Engineer: The target is a single-stranded DNA-binding protein from Segatella, possibly one domain of it: MKKIENTFTVLGFVGKDAQVREFENASVARFSVAVSRGEKDKEGKTQYTSAFISIEAWRKNENKDSFDRIKKGVMLTCEGYFKPEEWTEEDGTVRNRVIMVANKFYETPEKELEEKKEKGK
The starting binder is an antibody Fv, heavy chain then light chain, each numbered sequentially: VH: EVKLVESEGGLVQPGSSMKFSCTASGFTFNDHFMAWVRQVPGKGLEWVANINTVLDDTDYLDSLKSRFIISRDNAKNILYLQMSSLKSEDTATYYCARFNLPLGTDYWGQGTTLTVSS VL: DIVMTQSQKFMSTSVGDRVSVTCKASQNVRIFLAWYQQKPGQSPKALIYSAKKRLSGVPDRFTGSGSGTDFTLTINNVQSEDLAYFCQQGNFATSTFGGGTKLEIK

Here is the predicted structure of the unmutated complex.
């Protein structure tokens, strides 16, 4: 039986420079990462789709300069966890969403960009 | 089958405006980044503008930002390029293109020619 | 802006030859370089992405190499229809093209 986990790793291009907001003791960077998924079609050719994933990252105010690397067009590796949020609208409807919080982010090293050799044909 | 079809081009005078459209079919348009790329006769390719799946997330060649507007209609599967204050150097073949990570511009339309001449 | 330079605008060659088309970036673009082929009267066709990976259906006579600032597309067994090749750096947000290299087939 596998351990219960709440982690993600995503690798993609930053869509826009991070929006940084400062609070009393911490700062948040909010940004999006363009990611893709390859799937083989019925003829065996890989087809790709792309989408933006919204990510936020938190740092102590003394470390917010690390957000400077989150620039449009940079390929970034983000590691973190999913944070559920829930709220009730004025009409009584309960809404929820899942936020992706990056604990770690860095410009993607070339080694991580290498594709694995395909088995068989 | 992925298919990108640009509207007809034309001959216009300097200072004119023109709008190209590109009708997409054969894929889920809303899930793909789109671009316009142009080619001046006898020259290389030039990235004009791109738009992601979010309508206000656009990029432009710096020299074109004030004159060109890229937009999309996801309900109709149409990509647009609105061009104003046209100059002779805008004379080119304009390609509608689909952009995918990591492949780059993996599908191109047949191209449509704009000629800006007195 | 990252300038992509293809210093050889024209190259003379013959069917069956091996040719190398070069592309130089003004800044380190890591591996984010693509190659395109354009035949007469046709739109460009993608050949190589991520510097050396062939798109599906691209013959193995096309080989990409290089990283950083210096890139090469090697074309083995040149065909009579091989005409123009362009490099492109980057992602969709910062993309630029080389000026192109046209093969003149003898």
């Amino acid at each position: 039986m596998k351990k219960i986990e709440n982690t993600f790793t995503v690798l993609g291009f930053v869509g826009k420079d991070a929006q940084v907001r400062e609070f009393e003791n911490a700062s948040v960077a909010r940004f999006s990462v363009a990611v893709s998924r390859g799937e083989k079609d019925k003829e065996g050719k890989t087809q790709y789709t792309s989408a933006f994933i919204s990510i936020e990252a938190w740092r102590k105010n003394e470390n917010k300069d690390s957000f400077d690397r989150i620039k449009k067009g940079v390929m970034l590796t983000c590691e973190g966890y999913f944070k559920p949020e829930e709220w009730t609208e004025e009409d009584g409807t309960v809404r929820n969403r899942v936020i992706m919080v990056a604990n770690k982010f860095y410009e993607t090293p070339e080694k991580e960009l290498e594709e694995k050799k395909e088995k068989g044909k | 089958e992925v298919k990108l079809v640009e509207s007809e081009g034309g001959l216009v005078q300097p200072g004119s405006s023109m709008k190209f459209s590109c009708t997409a079919s054969g894929f889920t348009f809303n899930d793909h980044f789109m671009a316009w790329v142009r080619q001046v006769p006898g020259k290389g390719l030039e990235w004009v503008a791109n738009i992601n799946t979010v309508l206000d997330d656009t990029d432009y060649l710096d020299s074109l930002k004030s004159r060109f507007i890229i937009s999309r209609d996801n309900a109709k599967n149409i990509l647009y390029l609105q061009m104003s204050s046209l100059k002779s150097e805008d004379t080119a073949t304009y390609y509608c293109a689909r952009f995918n990570l990591p492949l780059g511009t993996d599908y191109w339309g047949q191209g449509t020619t704009l000629t800006v001449s007195s | 802006d990252i300038v992509m330079t293809q210093s050889q605008k024209f190259m003379s060659t013959s069917v069956g030859d091996r040719v190398s088309v070069t592309c130089k970036a003004s800044q380190n673009v890591r591996i984010f370089l693509a190659w395109y082929q354009q035949k007469p009267g046709q739109s460009p066709k993608a050949l190589i992405y991520s510097a050396k990976k062939r798109l599906s259906g691209v013959p193995d006579r096309f080989t990409g190499s290089g990283s950083g600032t210096d890139f090469t597309l090697t074309i083995n067994n040149v065909q009579s229809e091989d005409l123009a090749y362009f490099c492109q750096q980057g992602n969709f947000a910062t993309s630029t093209f080389g000026g192109g290299t046209k093969l003149e087939i003898k």
Where does this parent sequence sit on the target?

Analyst: It covers a strand-rich face. Heavy-chain Phe33 and Leu101 pack on target residues including Ala34, while heavy-chain Asn100 bonds to Tyr48 and Ser50. Light-chain Phe32 packs on target Phe13, Met75 and Leu113. Charge pairs frame this greasy centre: heavy-chain Asp59 with target Lys72, and light-chain Arg30 with target Glu107. All structures and rankings discussed here are computed predictions, not laboratory results.

Engineer: Start in CDR-L3, with light-chain N91E. What happens?

Analyst: This variant ranks far worse, so the parent sequence stays. Asn91 packs on target Phe13 and Gly73, and its side chain hydrogen-bonds to the backbone of Gly73. With Glu91 the model finds no confident placement. Glutamate is larger and brings a negative charge beside hydrophobic Phe13, which may be the problem.

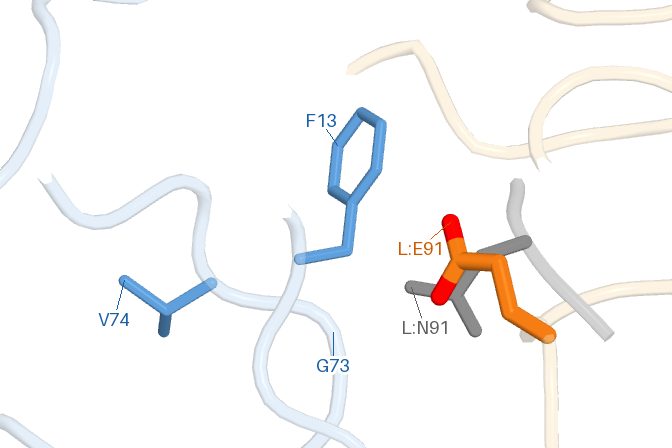
Close-up of light-chain N91E, with the old side chain in gray, the new one in orange and target residues Phe13, Gly73 and Val74 in blue. Here and below, any dashes link polar atoms that lie close in one sampled model; the description keeps to bonds found in a majority of the models.

Engineer: Next, three mutations together: heavy-chain V54Q in CDR-H2, heavy-chain T105F in CDR-H3 and light-chain F92V in CDR-L3.

Analyst: The variant ranks about the same, and the parent sequence is kept. Neither heavy-chain position has a steady target contact before or after. Light-chain Phe92 only grazes target Phe52, whereas Val92 packs on Ala34 and Phe52. That modest gain brings no clear change in predicted affinity.

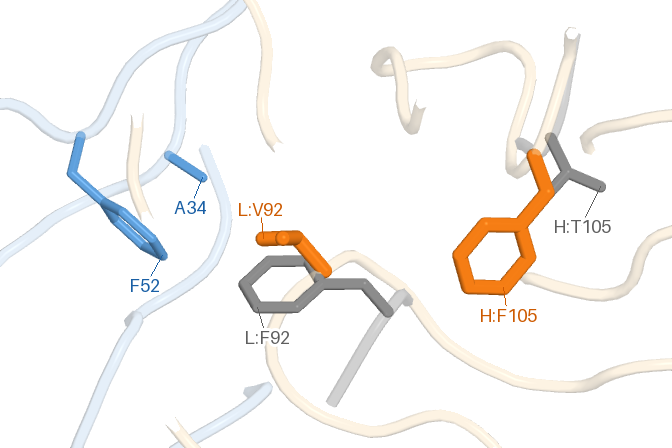
Close-up of light-chain F92V and heavy-chain T105F, with target residues Ala34 and Phe52.

Engineer: What about light-chain A93S, also in CDR-L3?

Analyst: Predicted affinity is about level, and the parent sequence stands. Ala93 packs on target Lys72; Ser93 makes only a glancing contact there. Heavy-chain Asp59 gains a salt bridge with target Lys16. The small change in side-chain size probably explains the small effect.

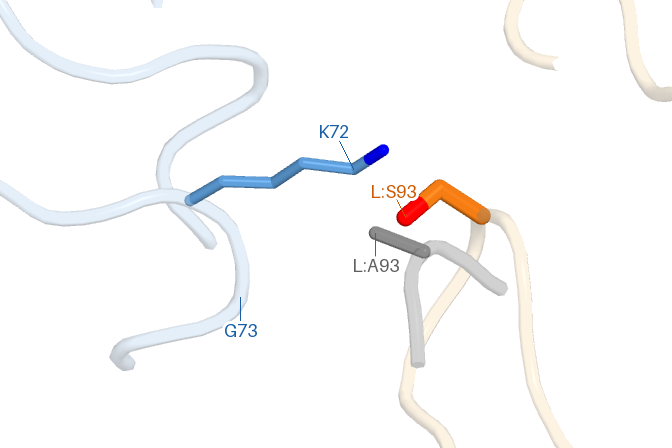
Close-up of light-chain A93S, with target residues Lys72 and Gly73.

Engineer: Now heavy-chain L103I in CDR-H3, light-chain F32V in CDR-L1 and light-chain Y49R in the framework, all at once.

Analyst: Far worse in the ranking; the parent sequence is unchanged. Leu103 packs on target Tyr48, Phe32 covers Phe13, Met75 and Leu113, and Tyr49 lightly touches Tyr48. None of the replacements is placed with confidence. Valine offers less surface than phenylalanine to that hydrophobic cluster, a possible factor, but the three mutations cannot be separated.

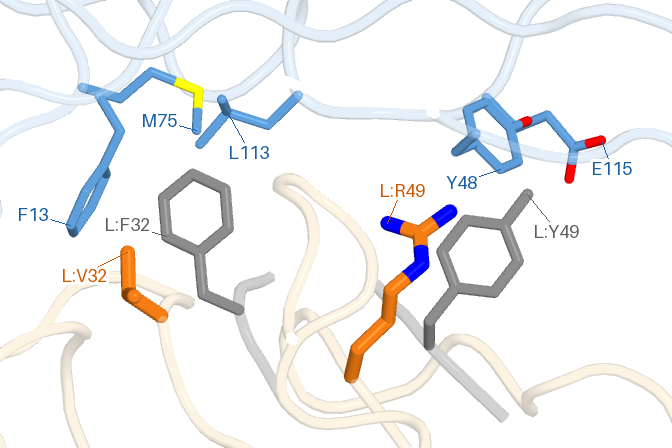
Close-up of light-chain F32V and Y49R, with target residues Phe13, Tyr48, Met75, Leu113 and Glu115.

Engineer: And heavy-chain L101G in CDR-H3 with light-chain F32Y in CDR-L1?

Analyst: This pair ranks far worse, so neither mutation is carried forward. Leu101 packs on target Phe13 and Ala34, while its backbone hydrogen-bonds to Ser36 and Ser50. Glycine has no side chain to fill that hydrophobic spot, which probably hurts. Tyr32 adds a polar hydroxyl where Phe32 meets hydrophobic residues, and its share of the loss is unknown.

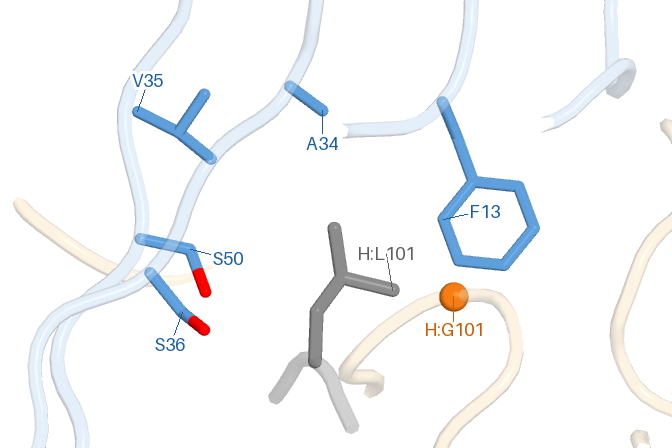
Close-up of heavy-chain L101G laid onto the earlier design's pose, with target residues Phe13, Ala34, Val35, Ser36 and Ser50.

Engineer: Take light-chain Y49F alone, then.

Analyst: It ranks worse, and the parent sequence remains. The mutation removes only a hydroxyl, so that polar group probably matters. The modelled contacts do not show how: Tyr49 merely brushes target Tyr48, and Phe49 has no reliable pose.

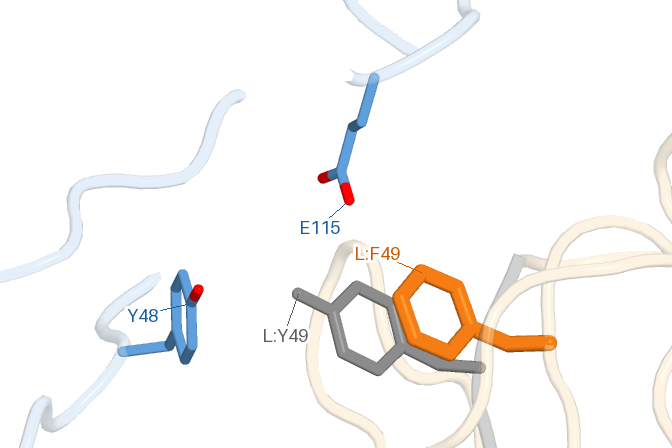
Close-up of light-chain Y49F, with target residues Tyr48 and Glu115.

Engineer: Consider heavy-chain L101G again, now with light-chain R30H in CDR-L1 and light-chain Y49V.

Analyst: Predicted affinity is far lower, and the parent sequence is retained. Besides the leucine packing, this variant puts at risk Arg30's salt bridge with target Glu107 and its side-chain hydrogen bond to the backbone of Thr108. Histidine is shorter and less reliably charged, so it is probably a weaker partner for Glu107. The combination hides each mutation's share.

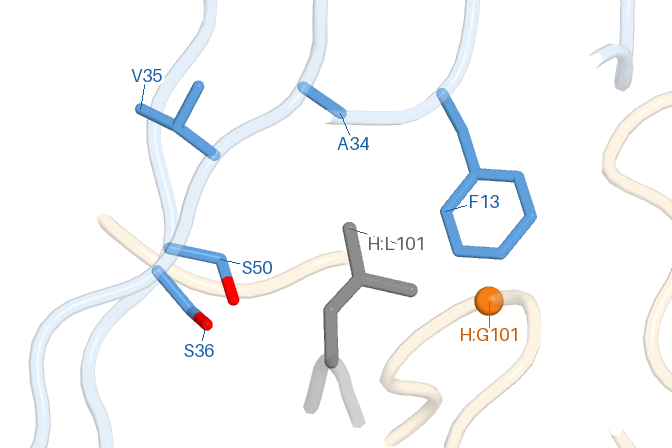
Close-up of heavy-chain L101G laid onto the earlier design's pose, with target residues Phe13, Ala34, Val35, Ser36 and Ser50.

Engineer: How do heavy-chain L101F and Y107H, both in CDR-H3, fare with light-chain F92Y?

Analyst: Together they rank far worse; the parent sequence holds. Phe101 is still hydrophobic but bulkier than leucine, so size may count against it beside target Phe13 and Ala34. Tyr107 has no steady target contact to lose, and Phe92 has only a slight one with Phe52. No confident pose shows which mutation does the damage.

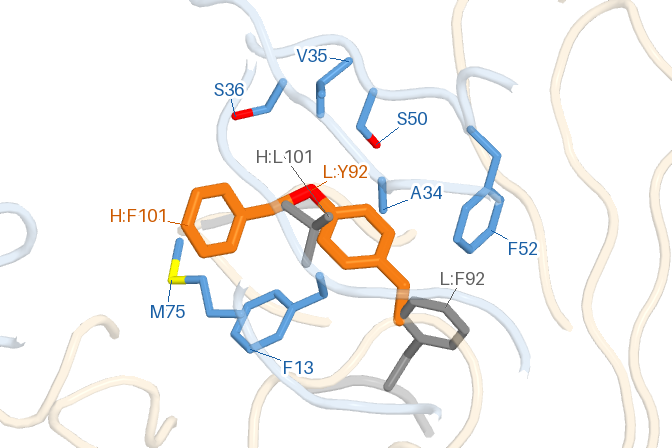
Close-up of heavy-chain L101F and light-chain F92Y, with target residues Phe13, Ala34, Val35, Ser36, Ser50, Phe52 and Met75.

Engineer: Heavy-chain Y107R with light-chain Y49N?

Analyst: The ranking is far worse, and the parent sequence stays in place. The contacts do not explain the size of this drop: Tyr107 has no steady target contact and Tyr49 has a faint one with Tyr48. Both mutations replace an aromatic ring with a polar side chain, and neither new residue is confidently placed.

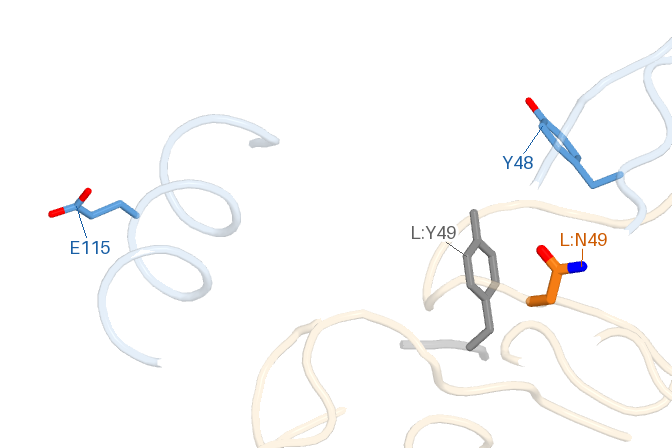
Close-up of light-chain Y49N, with target residues Tyr48 and Glu115.

Engineer: Then heavy-chain L103F with light-chain Y49H.

Analyst: This one ranks worse, leaving the parent sequence as it was. Leu103 packs on target Tyr48, and the model gives no dependable view of Phe103 or His49. Since Y49F alone also ranks worse, the change at 49 may contribute, but the effect of L103F cannot be isolated.

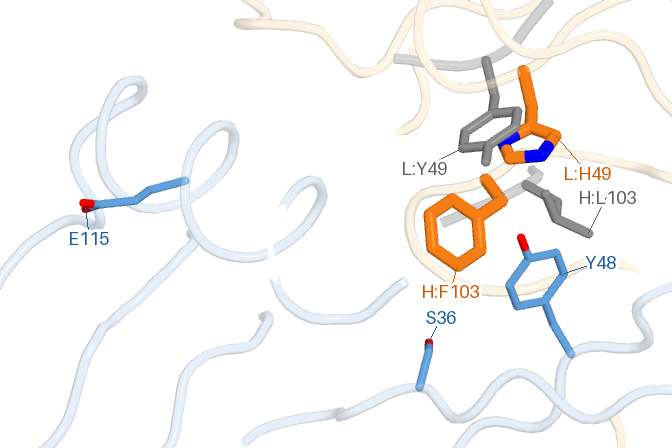
Close-up of heavy-chain L103F and light-chain Y49H, with target residues Ser36, Tyr48 and Glu115.

Engineer: Turn to heavy-chain N52Y in CDR-H2 and N100S in CDR-H3.

Analyst: The variant ranks better, so both mutations enter the new parent sequence. Tyr52 still packs on target Phe52, and its aromatic ring plausibly suits that neighbour better. Ser100 gives up Asn100's packing and hydrogen bonds, keeping only light contact with Tyr48 and Ser50. Elsewhere, heavy-chain Arg98 gains a hydrogen bond to target Gln47, and light-chain Phe92 packs on Gly15. The gain belongs to the pair.

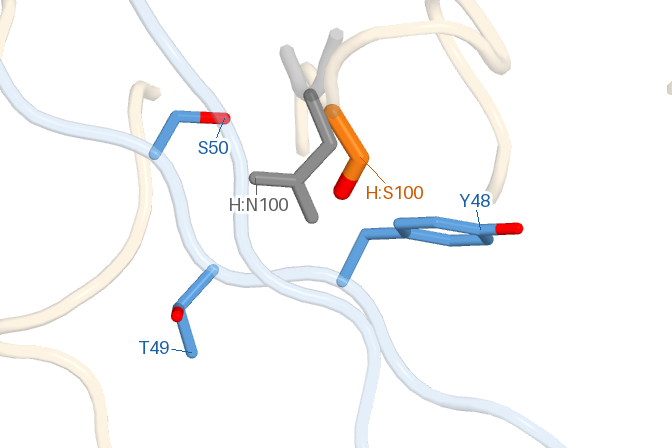
Close-up of heavy-chain N100S, with target residues Tyr48, Thr49 and Ser50.

Engineer: On that parent, try heavy-chain R98S and L101N, both in CDR-H3.

Analyst: Far worse, so the parent sequence keeps Arg98 and Leu101. Arg98 hydrogen-bonds to target Gln47, and Leu101 fills the spot by Phe13 and Ala34. Asparagine is polar, a likely poor match for those hydrophobic neighbours. How much the loss of Arg98 adds is unclear.

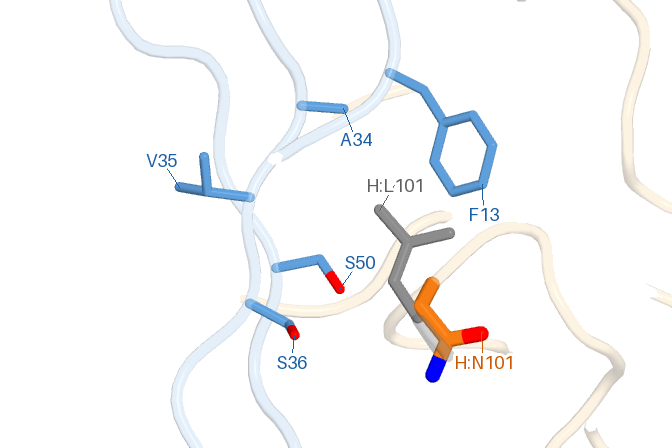
Close-up of heavy-chain L101N laid onto the earlier design's pose, with target residues Phe13, Ala34, Val35, Ser36 and Ser50.

Engineer: Now heavy-chain S100D, light-chain K53N in CDR-L2 and light-chain F92I.

Analyst: Predicted affinity is higher, and all three mutations join the parent sequence. Asp100 packs on target Tyr48 and Thr49 and hydrogen-bonds to both the side chain and backbone of Ser50, so a compact acidic group seems to suit this polar patch. Ile92 keeps Phe13 and Phe52 and exchanges Gly15 for Ala34. Against that, Asn53 loses Lys53's packing on Glu115, and Arg98 loses Gln47. The credit cannot be divided.

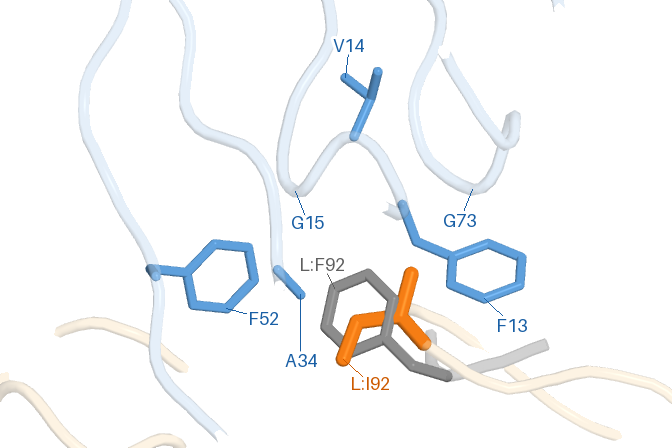
Close-up of light-chain F92I, with target residues Phe13, Val14, Gly15, Ala34, Phe52 and Gly73.

Engineer: What do heavy-chain D31H and F33E do in CDR-H1?

Analyst: They rank far worse together, and the parent sequence is untouched. Phe33 packs on target Ala34, Ser50, Ala51 and Phe52; a charged glutamate is probably unwelcome there. Asp31 packs on Thr49 and shares a backbone-to-backbone hydrogen bond with Ser50. The effect of D31H alone remains unknown.

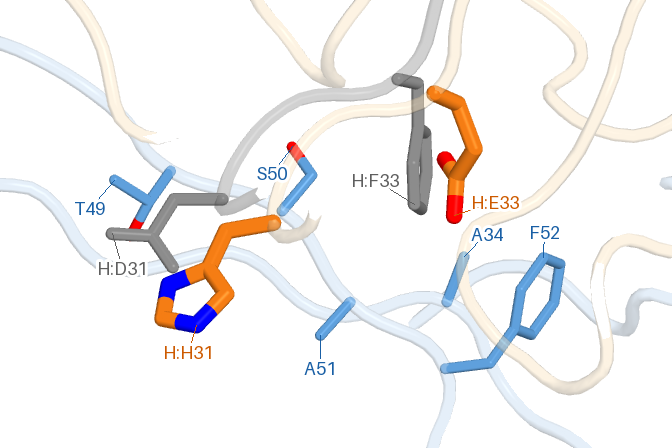
Close-up of heavy-chain F33E and D31H laid onto the earlier design's pose, with target residues Ala34, Thr49, Ser50, Ala51 and Phe52.

Engineer: And heavy-chain V54P, alone in CDR-H2?

Analyst: It ranks better and becomes part of the parent sequence. Val54 has no steady target contact, and Pro54 only skims Phe52. Its neighbour, heavy-chain Thr53, gains a backbone-to-backbone hydrogen bond with Phe52. Proline's rigidity may help hold the loop in a favourable shape.

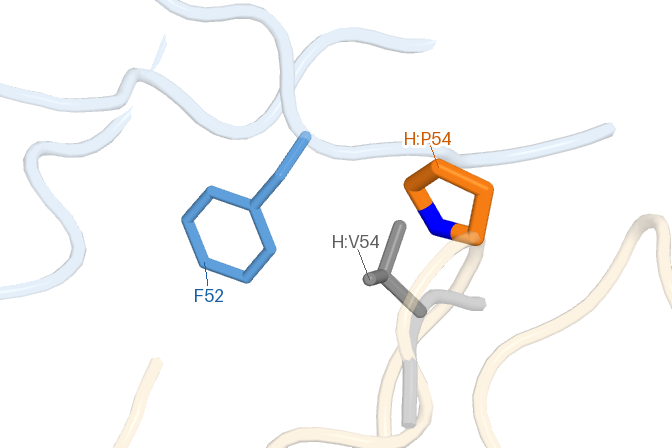
Close-up of heavy-chain V54P, with target residue Phe52.

Engineer: Next come heavy-chain D100L and L101W with light-chain N91Y.

Analyst: The ranking falls far below the parent sequence, which stays. Leucine cannot replace Asp100's side-chain hydrogen bonds to Ser50. Trp101 and Tyr91 are both much larger than the residues they replace near Phe13, so crowding is plausible. No confident pose separates the three effects.

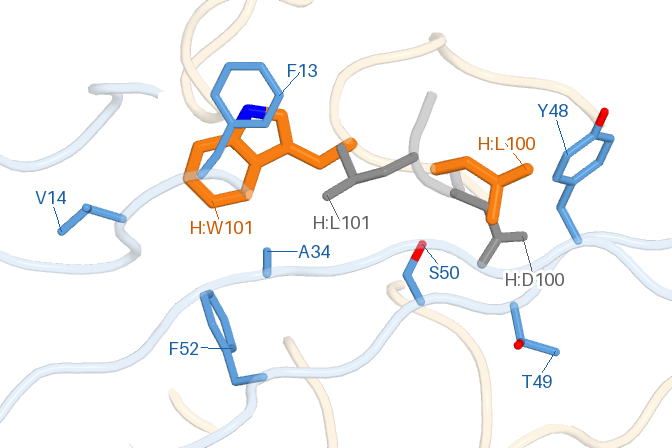
Close-up of heavy-chain L101W and D100L, with target residues Phe13, Val14, Ala34, Tyr48, Thr49, Ser50 and Phe52.

Engineer: How about heavy-chain F33I in CDR-H1 with T53Y in CDR-H2?

Analyst: Again far worse, with the parent sequence retained. Ile33 packs only on target Ser50, losing Ala34, Ala51 and Phe52, probably because it is smaller and lacks the ring. Tyr53 barely meets Phe52, and Thr53's hydrogen bonds to Ser50 and Phe52 disappear. New light-chain contacts, Asn28 with Glu110 and Arg30 with Met75, do not compensate.

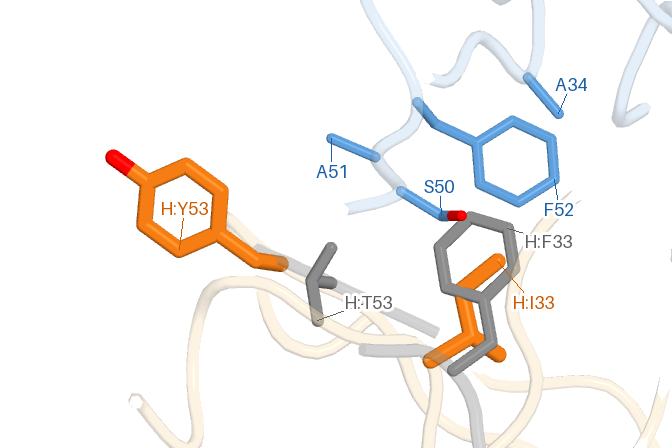
Close-up of heavy-chain F33I and T53Y, with target residues Ala34, Ser50, Ala51 and Phe52.

Engineer: Which sequence ranks best overall?

Analyst: The parent sequence carrying heavy-chain N52Y, V54P and N100D with light-chain K53N and F92I. It ranks far better than the starting design: VH: EVKLVESEGGLVQPGSSMKFSCTASGFTFNDHFMAWVRQVPGKGLEWVANIYTPLDDTDYLDSLKSRFIISRDNAKNILYLQMSSLKSEDTATYYCARFDLPLGTDYWGQGTTLTVSS VL: DIVMTQSQKFMSTSVGDRVSVTCKASQNVRIFLAWYQQKPGQSPKALIYSAKNRLSGVPDRFTGSGSGTDFTLTINNVQSEDLAYFCQQGNIATSTFGGGTKLEIK

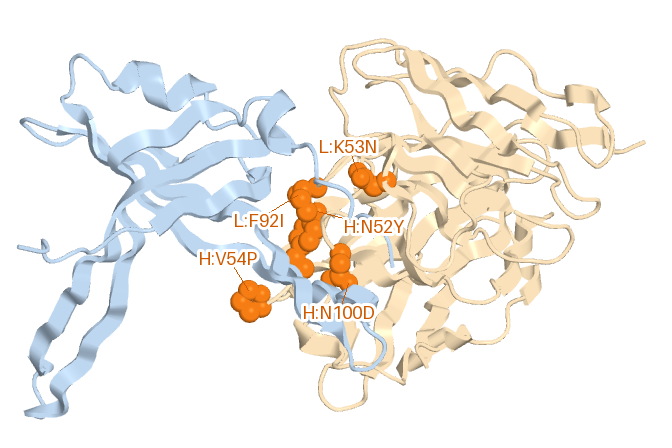
The whole final complex, with the target in pale blue, the binder in pale orange and the side chains that differ from the start as orange spheres.

Engineer: So what does this target want from a binder?

Analyst: The predictions favor a hydrophobic centre with polar and charged contacts around it. Keep leucine at heavy-chain 101: glycine, phenylalanine, asparagine and tryptophan all appear in far worse variants, though always alongside other mutations. Phenylalanine at heavy-chain 33 and light-chain 32 likewise looks worth keeping, with the same doubt.

Near target Tyr48 and Ser50, heavy-chain 100 seems to favor a small polar or acidic side chain, with aspartate making the fuller contacts. An aromatic residue at heavy-chain 52 and isoleucine at light-chain 92 sit well against Phe52, but both arrive in combinations. Proline at heavy-chain 54 has clearer support, since it is tested alone.

Keep light-chain Asn91, where glutamate alone ranks far worse, and Tyr49, where even losing the hydroxyl ranks worse. Retain the charge pairs from light-chain Arg30 to Glu107 and heavy-chain Asp59 to Lys72. Light-chain 93 tolerates alanine or serine. Above all, avoid putting charge or excess bulk beside Phe13 and Ala34.